Designing a nanobody against an acyl carrier protein

The target is an acyl carrier protein from Verrucomicrobiota: MPDSRLPRLQRIFRDVLDEPSLQLAEDFSTAAHPEWDSVVMVQIVLAVEQEFGCELEMAQVAEIKSVADILRCLP

The starting nanobody, numbered sequentially along its chain: QVQLVESGGGLVQPGRSLRLSCAASGYDIDEAFMAWYRQAPGKQRELVASIFGEERTYYADSVKGRFTISRDNGKNTVYLQMNSLKPEDTAVYYCNVGFEDYWGQGTQVTVSS

Modelled complex:
């Protein structure tokens, strides 16, 4: 089954990237999407923390390369 | 073209301090995730410190309280102040733009009597 948190991440990505039609998948990656740069990643992580009420570990954040990686960091 | 140039390494005695600099060109480091890694011979590269967004910082347990990362956006430069250096801090230190494949050439820090 698709991860039920994916629609919430999609809203975050659409807002941060200013891409209201973006279709987010777990394999959406930094390697394939150069617009997902360091500054964008900071904005995404902060928005994720606010949306999910958590604080991600920076050692984990440093290793994020895809949406699947973000899902693994969530409680 | 993005270029990161580390400087400030050297040979120092235990207990002394060094300040590393990482000058960036071709990339604006303001509000980016910037990091210092180090790699000792025969070991995997490890995250030492990072600065995330405006003021959020992270330090590996082995350096916490001794090292300080900071950023001067006007000079497009990141710093690592390393105090109370120990022999186990001996490594090549690398500056990195987090989530990008932009790395400096590294600067050697050797802490030895």
């Amino acid at each position: 089954m698709p991860d039920s948190r994916l629609p919430r991440l999609q809203r975050i990505f659409r807002d941060v990237l200013d891409e209201p039609s973006l279709q987010l998948a777990e394999d959406f990656s930094t390697a394939a999407h150069p617009e997902w740069d360091s500054v964008v990643m900071v904005q995404i992580v902060l928005a994720v923390e606010q949306e999910f009420g958590c604080e991600l570990e920076m050692a984990q954040v440093a290793e994020i390369k895809s949406v699947a990686d973000i899902l693994r960091c969530l409680p | 073209q993005v270029q990161l140039v580390e400087s400030g390494g050297g040979l120092v005695q235990p207990g002394r301090s060094l300040r590393l600099s990482c000058a960036a060109s071709g990339y604006d480091i303001d509000e980016a995730f910037m990091a210092w890694y180090r790699q000792a011979p025969g070991k995997q590269r490890e995250l030492v410190a990072s600065i995330f967004g405006e003021e959020r910082t992270y330090y590996a347990d082995s350096v916490k309280g001794r090292f300080t990362i900071s950023r001067d956006n006007g000079k497009n430069t990141v710093y690592l102040q390393m105090n109370s250096l120990k022999p186990e801090d001996t490594a090549v230190y690398y500056c990195n733009v987090g989530f990008e494949d932009y790395w400096g050439q590294g600067t050697q820090v050797t802490v030895s009597s």

None of these binders has been made or tested, so every structure and outcome is a prediction.

1. Problem: Is R56P, in the nanobody's CDR2, predicted to improve on the starting design, our first parent? Solution: No, it is a large step backward. R56 forms salt bridges with target E49 and E55, packs against E55 and M58, and hydrogen-bonds to the target's L56 backbone. Proline has neither the charge nor the reach for this, which likely explains why the variant finds no reliable pose.

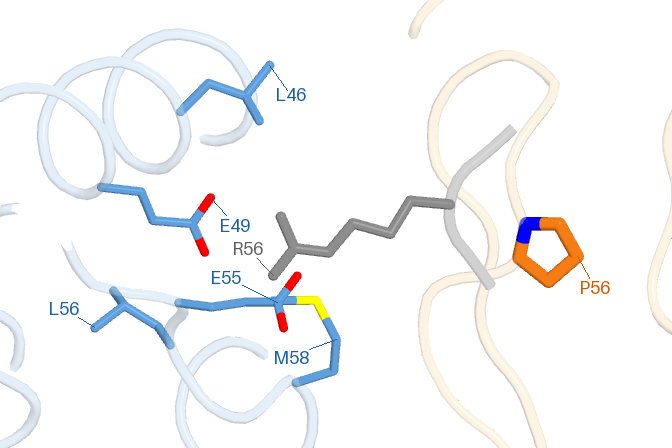
R56P overlaid on the parent's pose near target E49, E55, L56 and M58, with the old side chain gray, the new one orange and target residues blue. Only one of the repeated predictions is pictured each time, with dashes for its possible hydrogen bonds; the text follows the consensus of the predictions, so the two can differ.

2. Problem: Is the variant with F33G in CDR1 and F52Y in CDR2 a stronger or weaker predicted binder than the parent? Solution: Much weaker, with no convincing pose. F33 rests on target V61 and A62, and F52 on target V42, V45, L46 and M58. Glycine removes one ring and tyrosine brings a hydroxyl to a greasy patch, so either could be responsible.

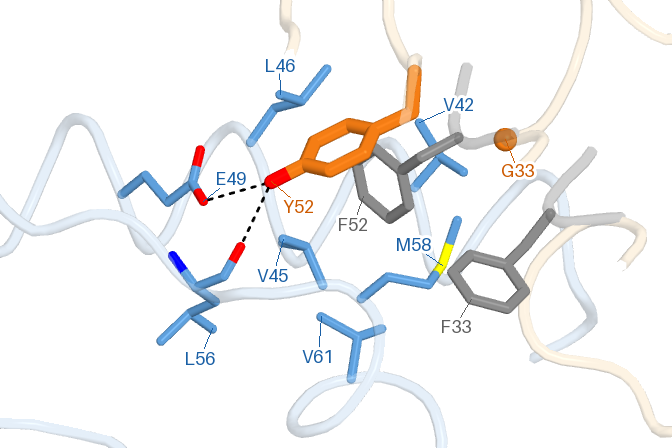
F33G and F52Y near target V42, V45, L46, M58 and V61.

3. Problem: If built, would F52T be expected to beat the parent at binding? Solution: Probably not; it would fall far short. The model cannot place this variant with confidence. Threonine is short and partly polar, and presumably cannot cover the hydrophobic surface that F52 spans from target V42 to M58.

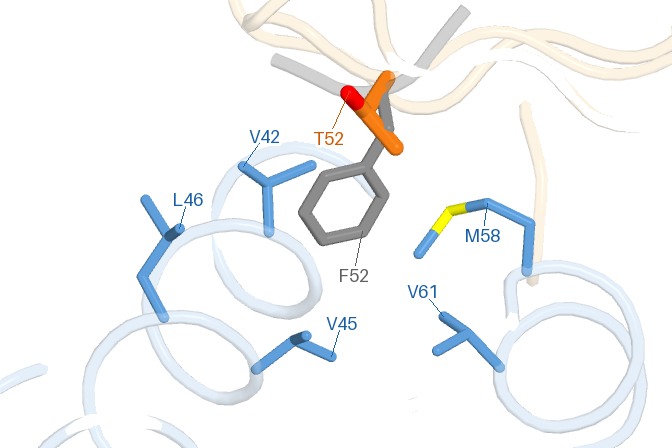
F52T beside target V42, V45, L46, M58 and V61.

4. Problem: Is R56K predicted to improve on the parent? Solution: No, the two are roughly equal. Lysine keeps the salt bridge to target E49 but loses arginine's contacts with target E55, L56 and M58. A long, positive side chain that reaches E49 appears to be enough. The parent keeps R56.

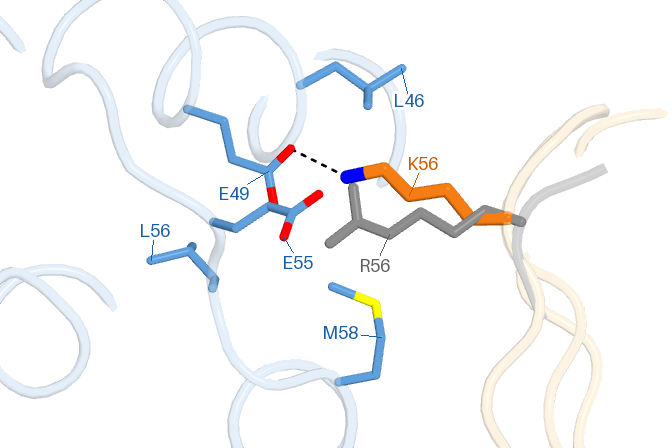
R56K near target E49, E55, L56 and M58.

5. Problem: Does E31L, in CDR1, make a stronger or weaker predicted binder? Solution: Neither; it is about equivalent. Glutamate only grazes target V39 and V42, and leucine does the same. A hydrophobic side chain seems to earn little when it does not settle against the valines.

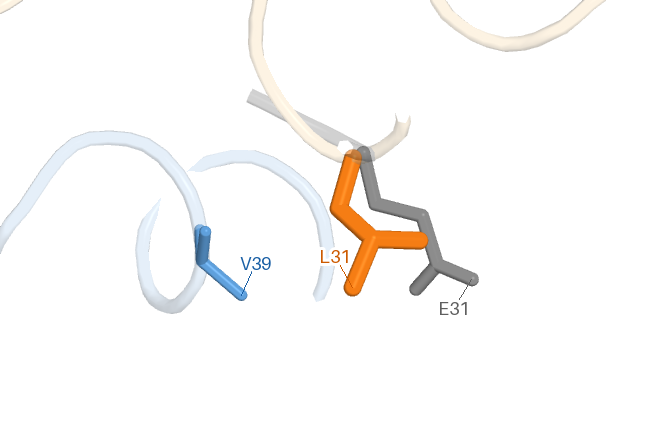
E31L beside target V39.

6. Problem: Would D28T, also in CDR1, be expected to outbind the parent? Solution: Probably not; they would be even. Neither aspartate nor threonine makes lasting contact with the target, so removing this charge leaves the interface much as it was.

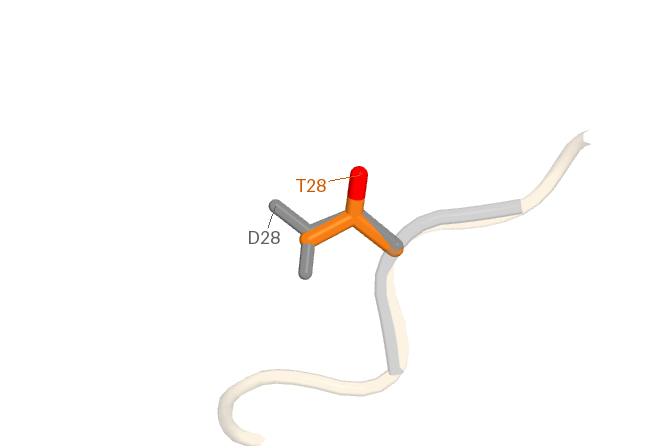
D28T, with no target residue close enough to draw.

7. Problem: Is R56D predicted to be an improvement? Solution: No, it is a major setback, and no dependable pose emerges. Aspartate puts a short, negative side chain where arginine paired with target E49 and E55, plausibly turning attraction into repulsion. Together with the proline and lysine variants, this points to a need for positive charge here.

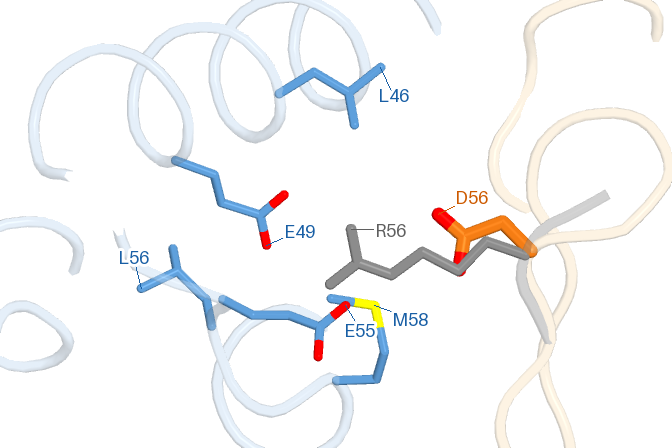
R56D overlaid on the parent's pose near target E49, E55, L56 and M58.

8. Problem: Is E31S modelled as stronger or weaker than the parent? Solution: Neither; they are on a par. Serine, like glutamate, just brushes target V39 and V42. Charged, hydrophobic and small polar side chains have now fared alike at this peripheral position.

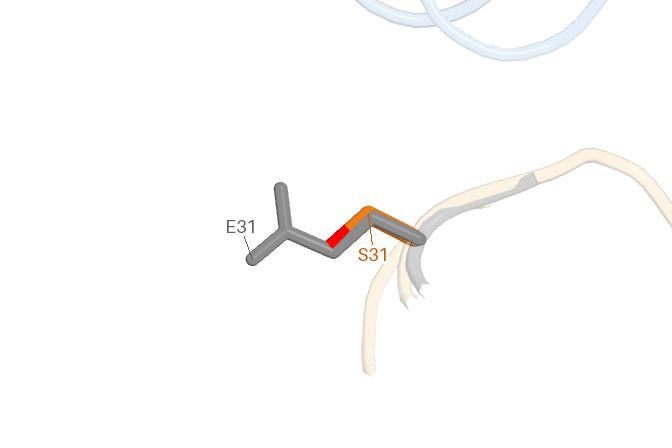
E31S, with no target residue near enough to show.

9. Problem: Would D30L in CDR1 with Y58N in CDR2 be expected to bind better than the parent? Solution: Probably not; it would be a tie. The binder's residue 30 skims target V39 before and after. Its Y58 lies against target M58 and A59, while asparagine keeps only M58. The ring looks dispensable, although the two mutations could be offsetting each other.

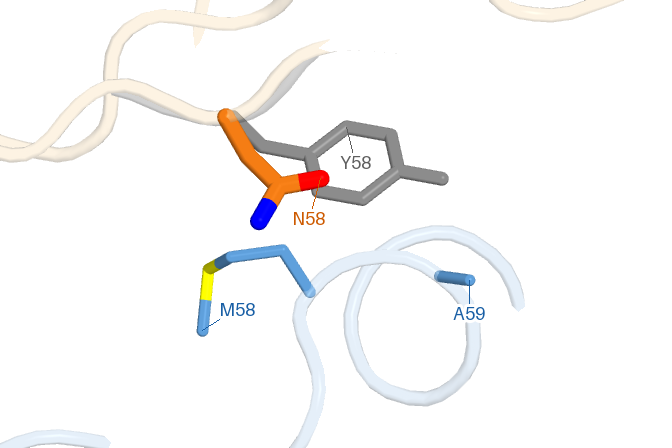
Y58N beside target M58 and A59.

10. Problem: Is F33T in CDR1 with G98I in CDR3 a predicted improvement? Solution: No, it is far worse, and its pose is uncertain. In the parent, both positions hydrogen-bond to target S38 through their backbones, and the F33 ring covers target V61 and A62. Losing the ring or adding bulk at 98 could unsettle this arrangement, and the variant cannot tell us which.

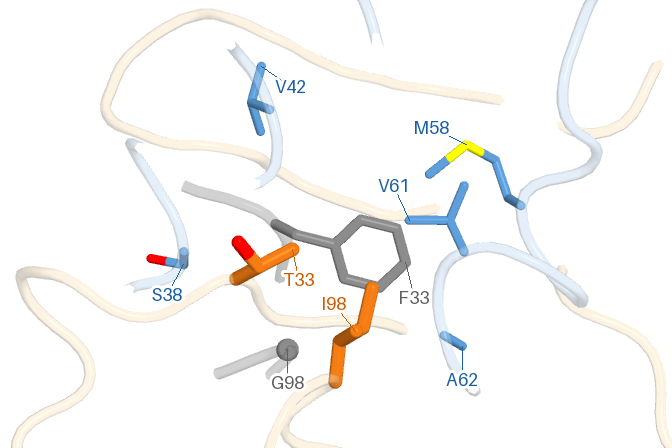
F33T and G98I near target S38, V42, M58, V61 and A62.

11. Problem: Do F52M and G53S, both in CDR2, give a stronger or weaker predicted binder? Solution: A stronger one. Methionine retains phenylalanine's contacts with target V42, V45, L46 and M58, while serine, like glycine, barely reaches target V42. The binder's F33 also gains contact with target M58. A flexible methionine may let the hydrophobic surfaces fit more closely, but neither mutation is tried alone. Both enter the new parent.

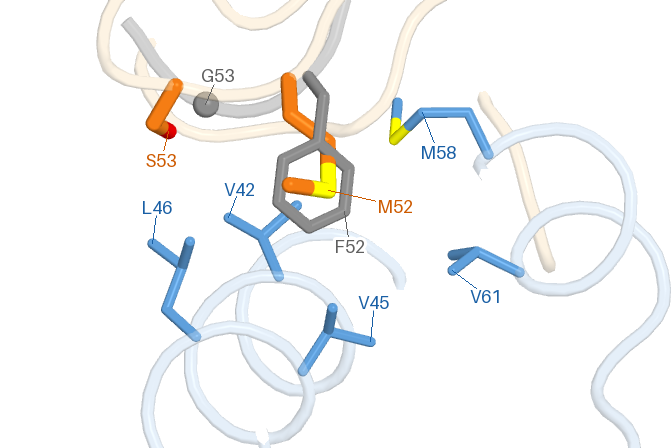
F52M and G53S near target V42, V45, L46, M58 and V61.

12. Problem: Would M52I with F99L, in CDR3, be expected to beat this parent? Solution: Probably not; it would trail badly, with no trustworthy pose. M52 covers the patch around target V42 and V45, and F99 sits against target S38, M41, V61 and A62. Both replacements are hydrophobic, so shape probably matters: isoleucine branches near the backbone, and leucine lacks a broad, flat ring. Either or both may be at fault.

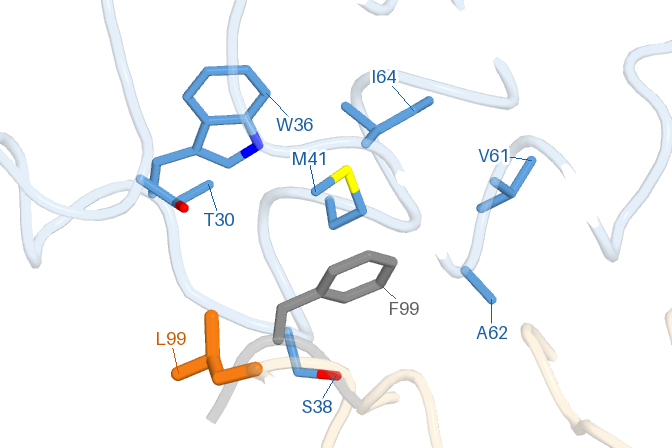
F99L near target S38, M41, V61 and A62.

13. Problem: Is E31G predicted to improve on the parent? Solution: Yes, it is an improvement. In this parent E31 leans on target V39, whereas glycine only lightly touches target S38, V39 and V42. The binder's R56 also loses contact with target M58, so the contacts do not explain the gain. Since leucine and serine made no difference earlier, glycine's backbone freedom may be what helps. G31 is carried forward.

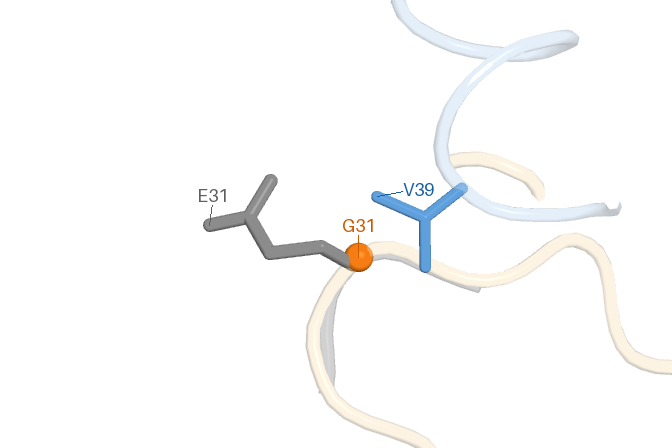
E31G next to target V39.

14. Problem: Is G98N a stronger or weaker predicted binder than the parent? Solution: A weaker one. The backbone hydrogen bond to target S38 survives, and asparagine adds no contact. The cause is not evident, though a polar amide with no partner may be costly beside the interface. G98 stays.

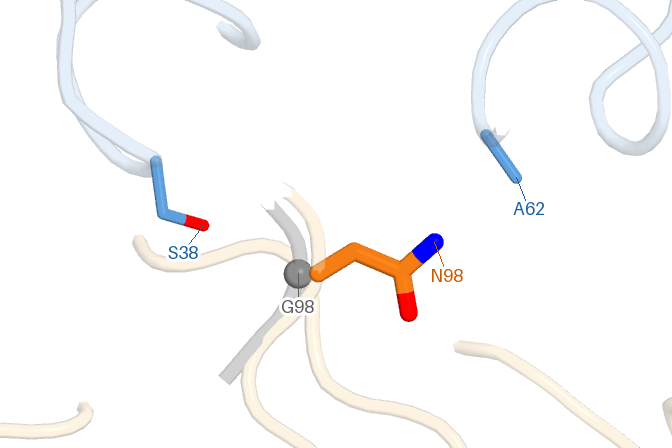
G98N near target S38 and A62.

15. Problem: Would D28T with S53T be expected to outbind the parent? Solution: Most likely, yes. The binder's residue 28 remains clear of the target. S53 has no steady contact in this parent, while threonine, with its extra methyl group, just reaches target L46. D28T alone was neutral on an earlier parent, which suggests that S53T contributes more, without proving it. Both mutations are kept.

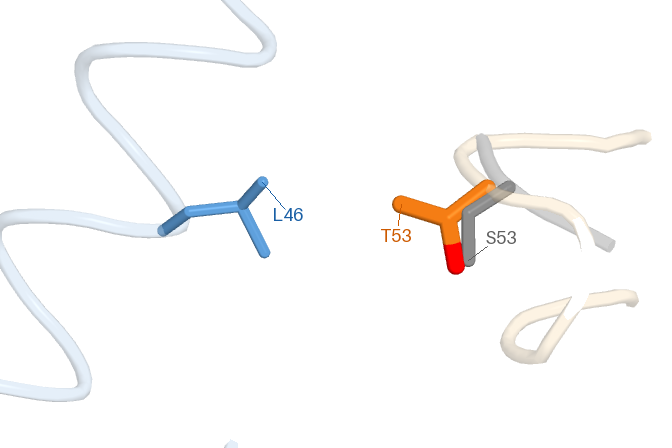
S53T beside target L46.

16. Problem: Is G98I on its own predicted to be an improvement? Solution: No, it is roughly equal, so glycine remains. Isoleucine preserves the backbone bond to target S38 and adds packing against target A62, but the binder's M52 loses target M58, perhaps cancelling the benefit. This tolerance hints that F33T was the trouble in variant 10, although the parent has changed since.

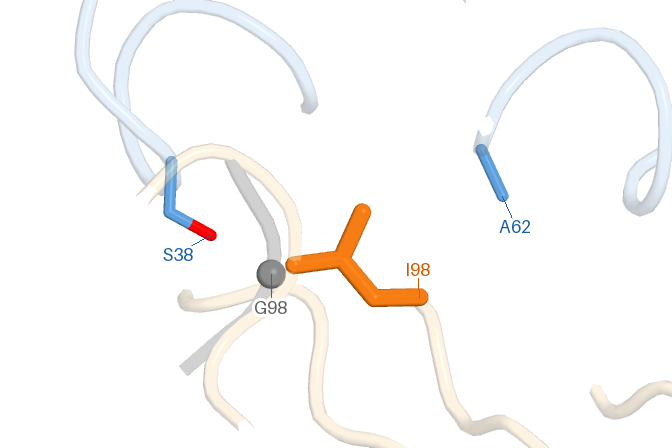
G98I near target S38 and A62.

17. Problem: Does T53S with G98L make a stronger or weaker predicted binder? Solution: A far weaker one. Serine gives up the light touch on target L46. Leucine keeps the backbone bond to target S38 and reaches target A62, while the binder's F33 gains target V42 and its R56 regains target M58. These added contacts leave the drop unexplained, and the two mutations cannot be separated.

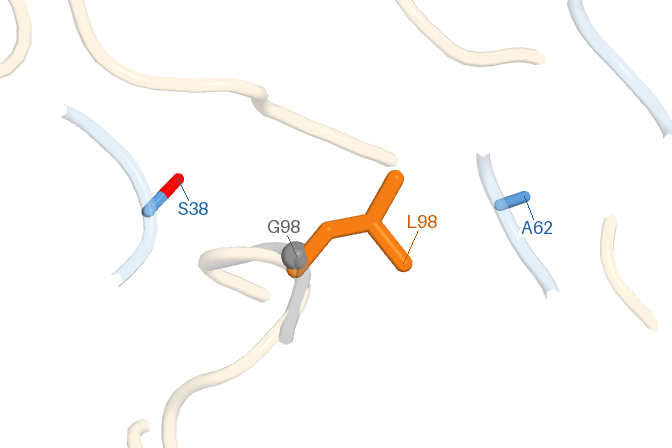
G98L near target S38 and A62.

18. Problem: Would Y58D be expected to beat the parent? Solution: Most likely, yes. Tyrosine touches only target M58 in this parent, and aspartate does too. No salt bridge appears, so the contacts offer no clear reason for the gain. The result does fit the earlier hint from asparagine that this position needs no ring. D58 joins the parent.

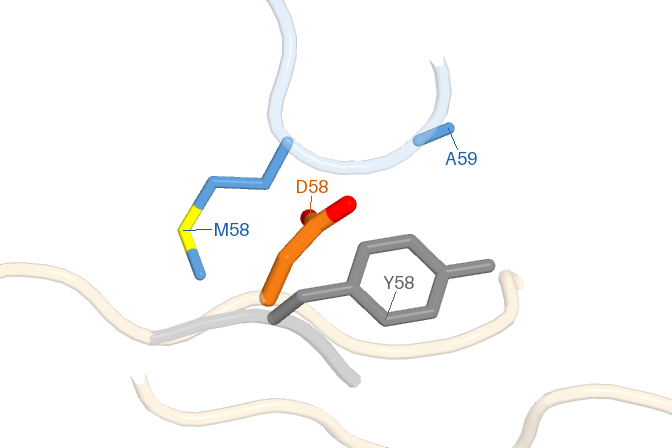
Y58D beside target M58 and A59.

19. Problem: Is S50M, in CDR2, predicted to improve on the parent? Solution: No, they are about level, and S50 stays. Serine hardly touches target M58, while methionine packs against both M58 and A59. However, the binder's M52 loses target M58, and its D58 comes close to the like-charged target E57. The gains and losses may simply balance.

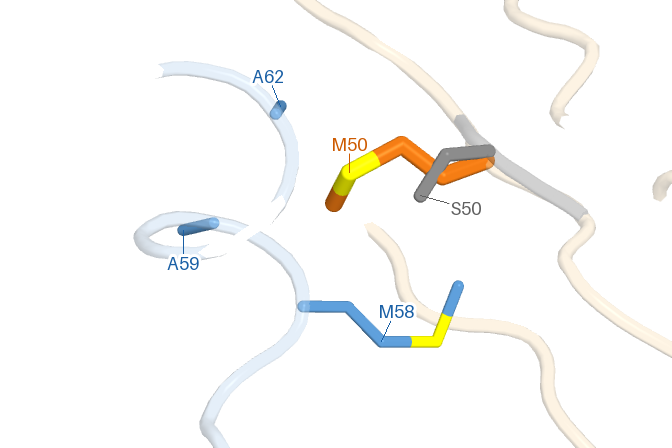
S50M near target M58, A59 and A62.

The best design is variant 18, which carries D28T, E31G, F52M, G53T and Y58D. It has a confidently modelled interface and is predicted to bind far better than the starting nanobody.

Its sequence is: QVQLVESGGGLVQPGRSLRLSCAASGYTIDGAFMAWYRQAPGKQRELVASIMTEERTDYADSVKGRFTISRDNGKNTVYLQMNSLKPEDTAVYYCNVGFEDYWGQGTQVTVSS

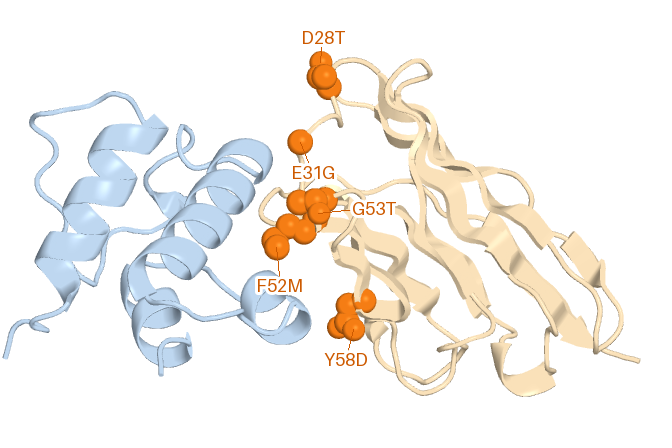
The final complex, with the target pale blue, the binder pale orange and side chains that differ from the start shown as orange spheres.

So what does this target want? The predictions favor broad hydrophobic cover for its helices. The binder's F33 lies on target M58, V61 and A62, and its F99 on target S38, M41, V61 and A62. Every variant that replaces either ring fares far worse, though always alongside a second mutation. Binder position 52 suits methionine or phenylalanine against target V42, V45 and M58, with a neighboring threonine at 53 to meet target L46.

Polar contacts complete the modelled interface. Binder position 56 needs a long, positive side chain, arginine or lysine, facing target E49. Target S38 hydrogen-bonds with the backbones of the binder's F33 and G98, and through its own backbone with the binder's E100. That glutamate sits near the like-charged target D37, but no variant tests it. At the binder's edges, the predictions favor glycine at 31 and aspartate at 58, for reasons the contacts leave open.

They argue against proline or aspartate at binder position 56, threonine at 52 and asparagine at 98. Extra hydrophobic bulk at 31, 50 or 98 brings no predicted gain, even where it adds contacts.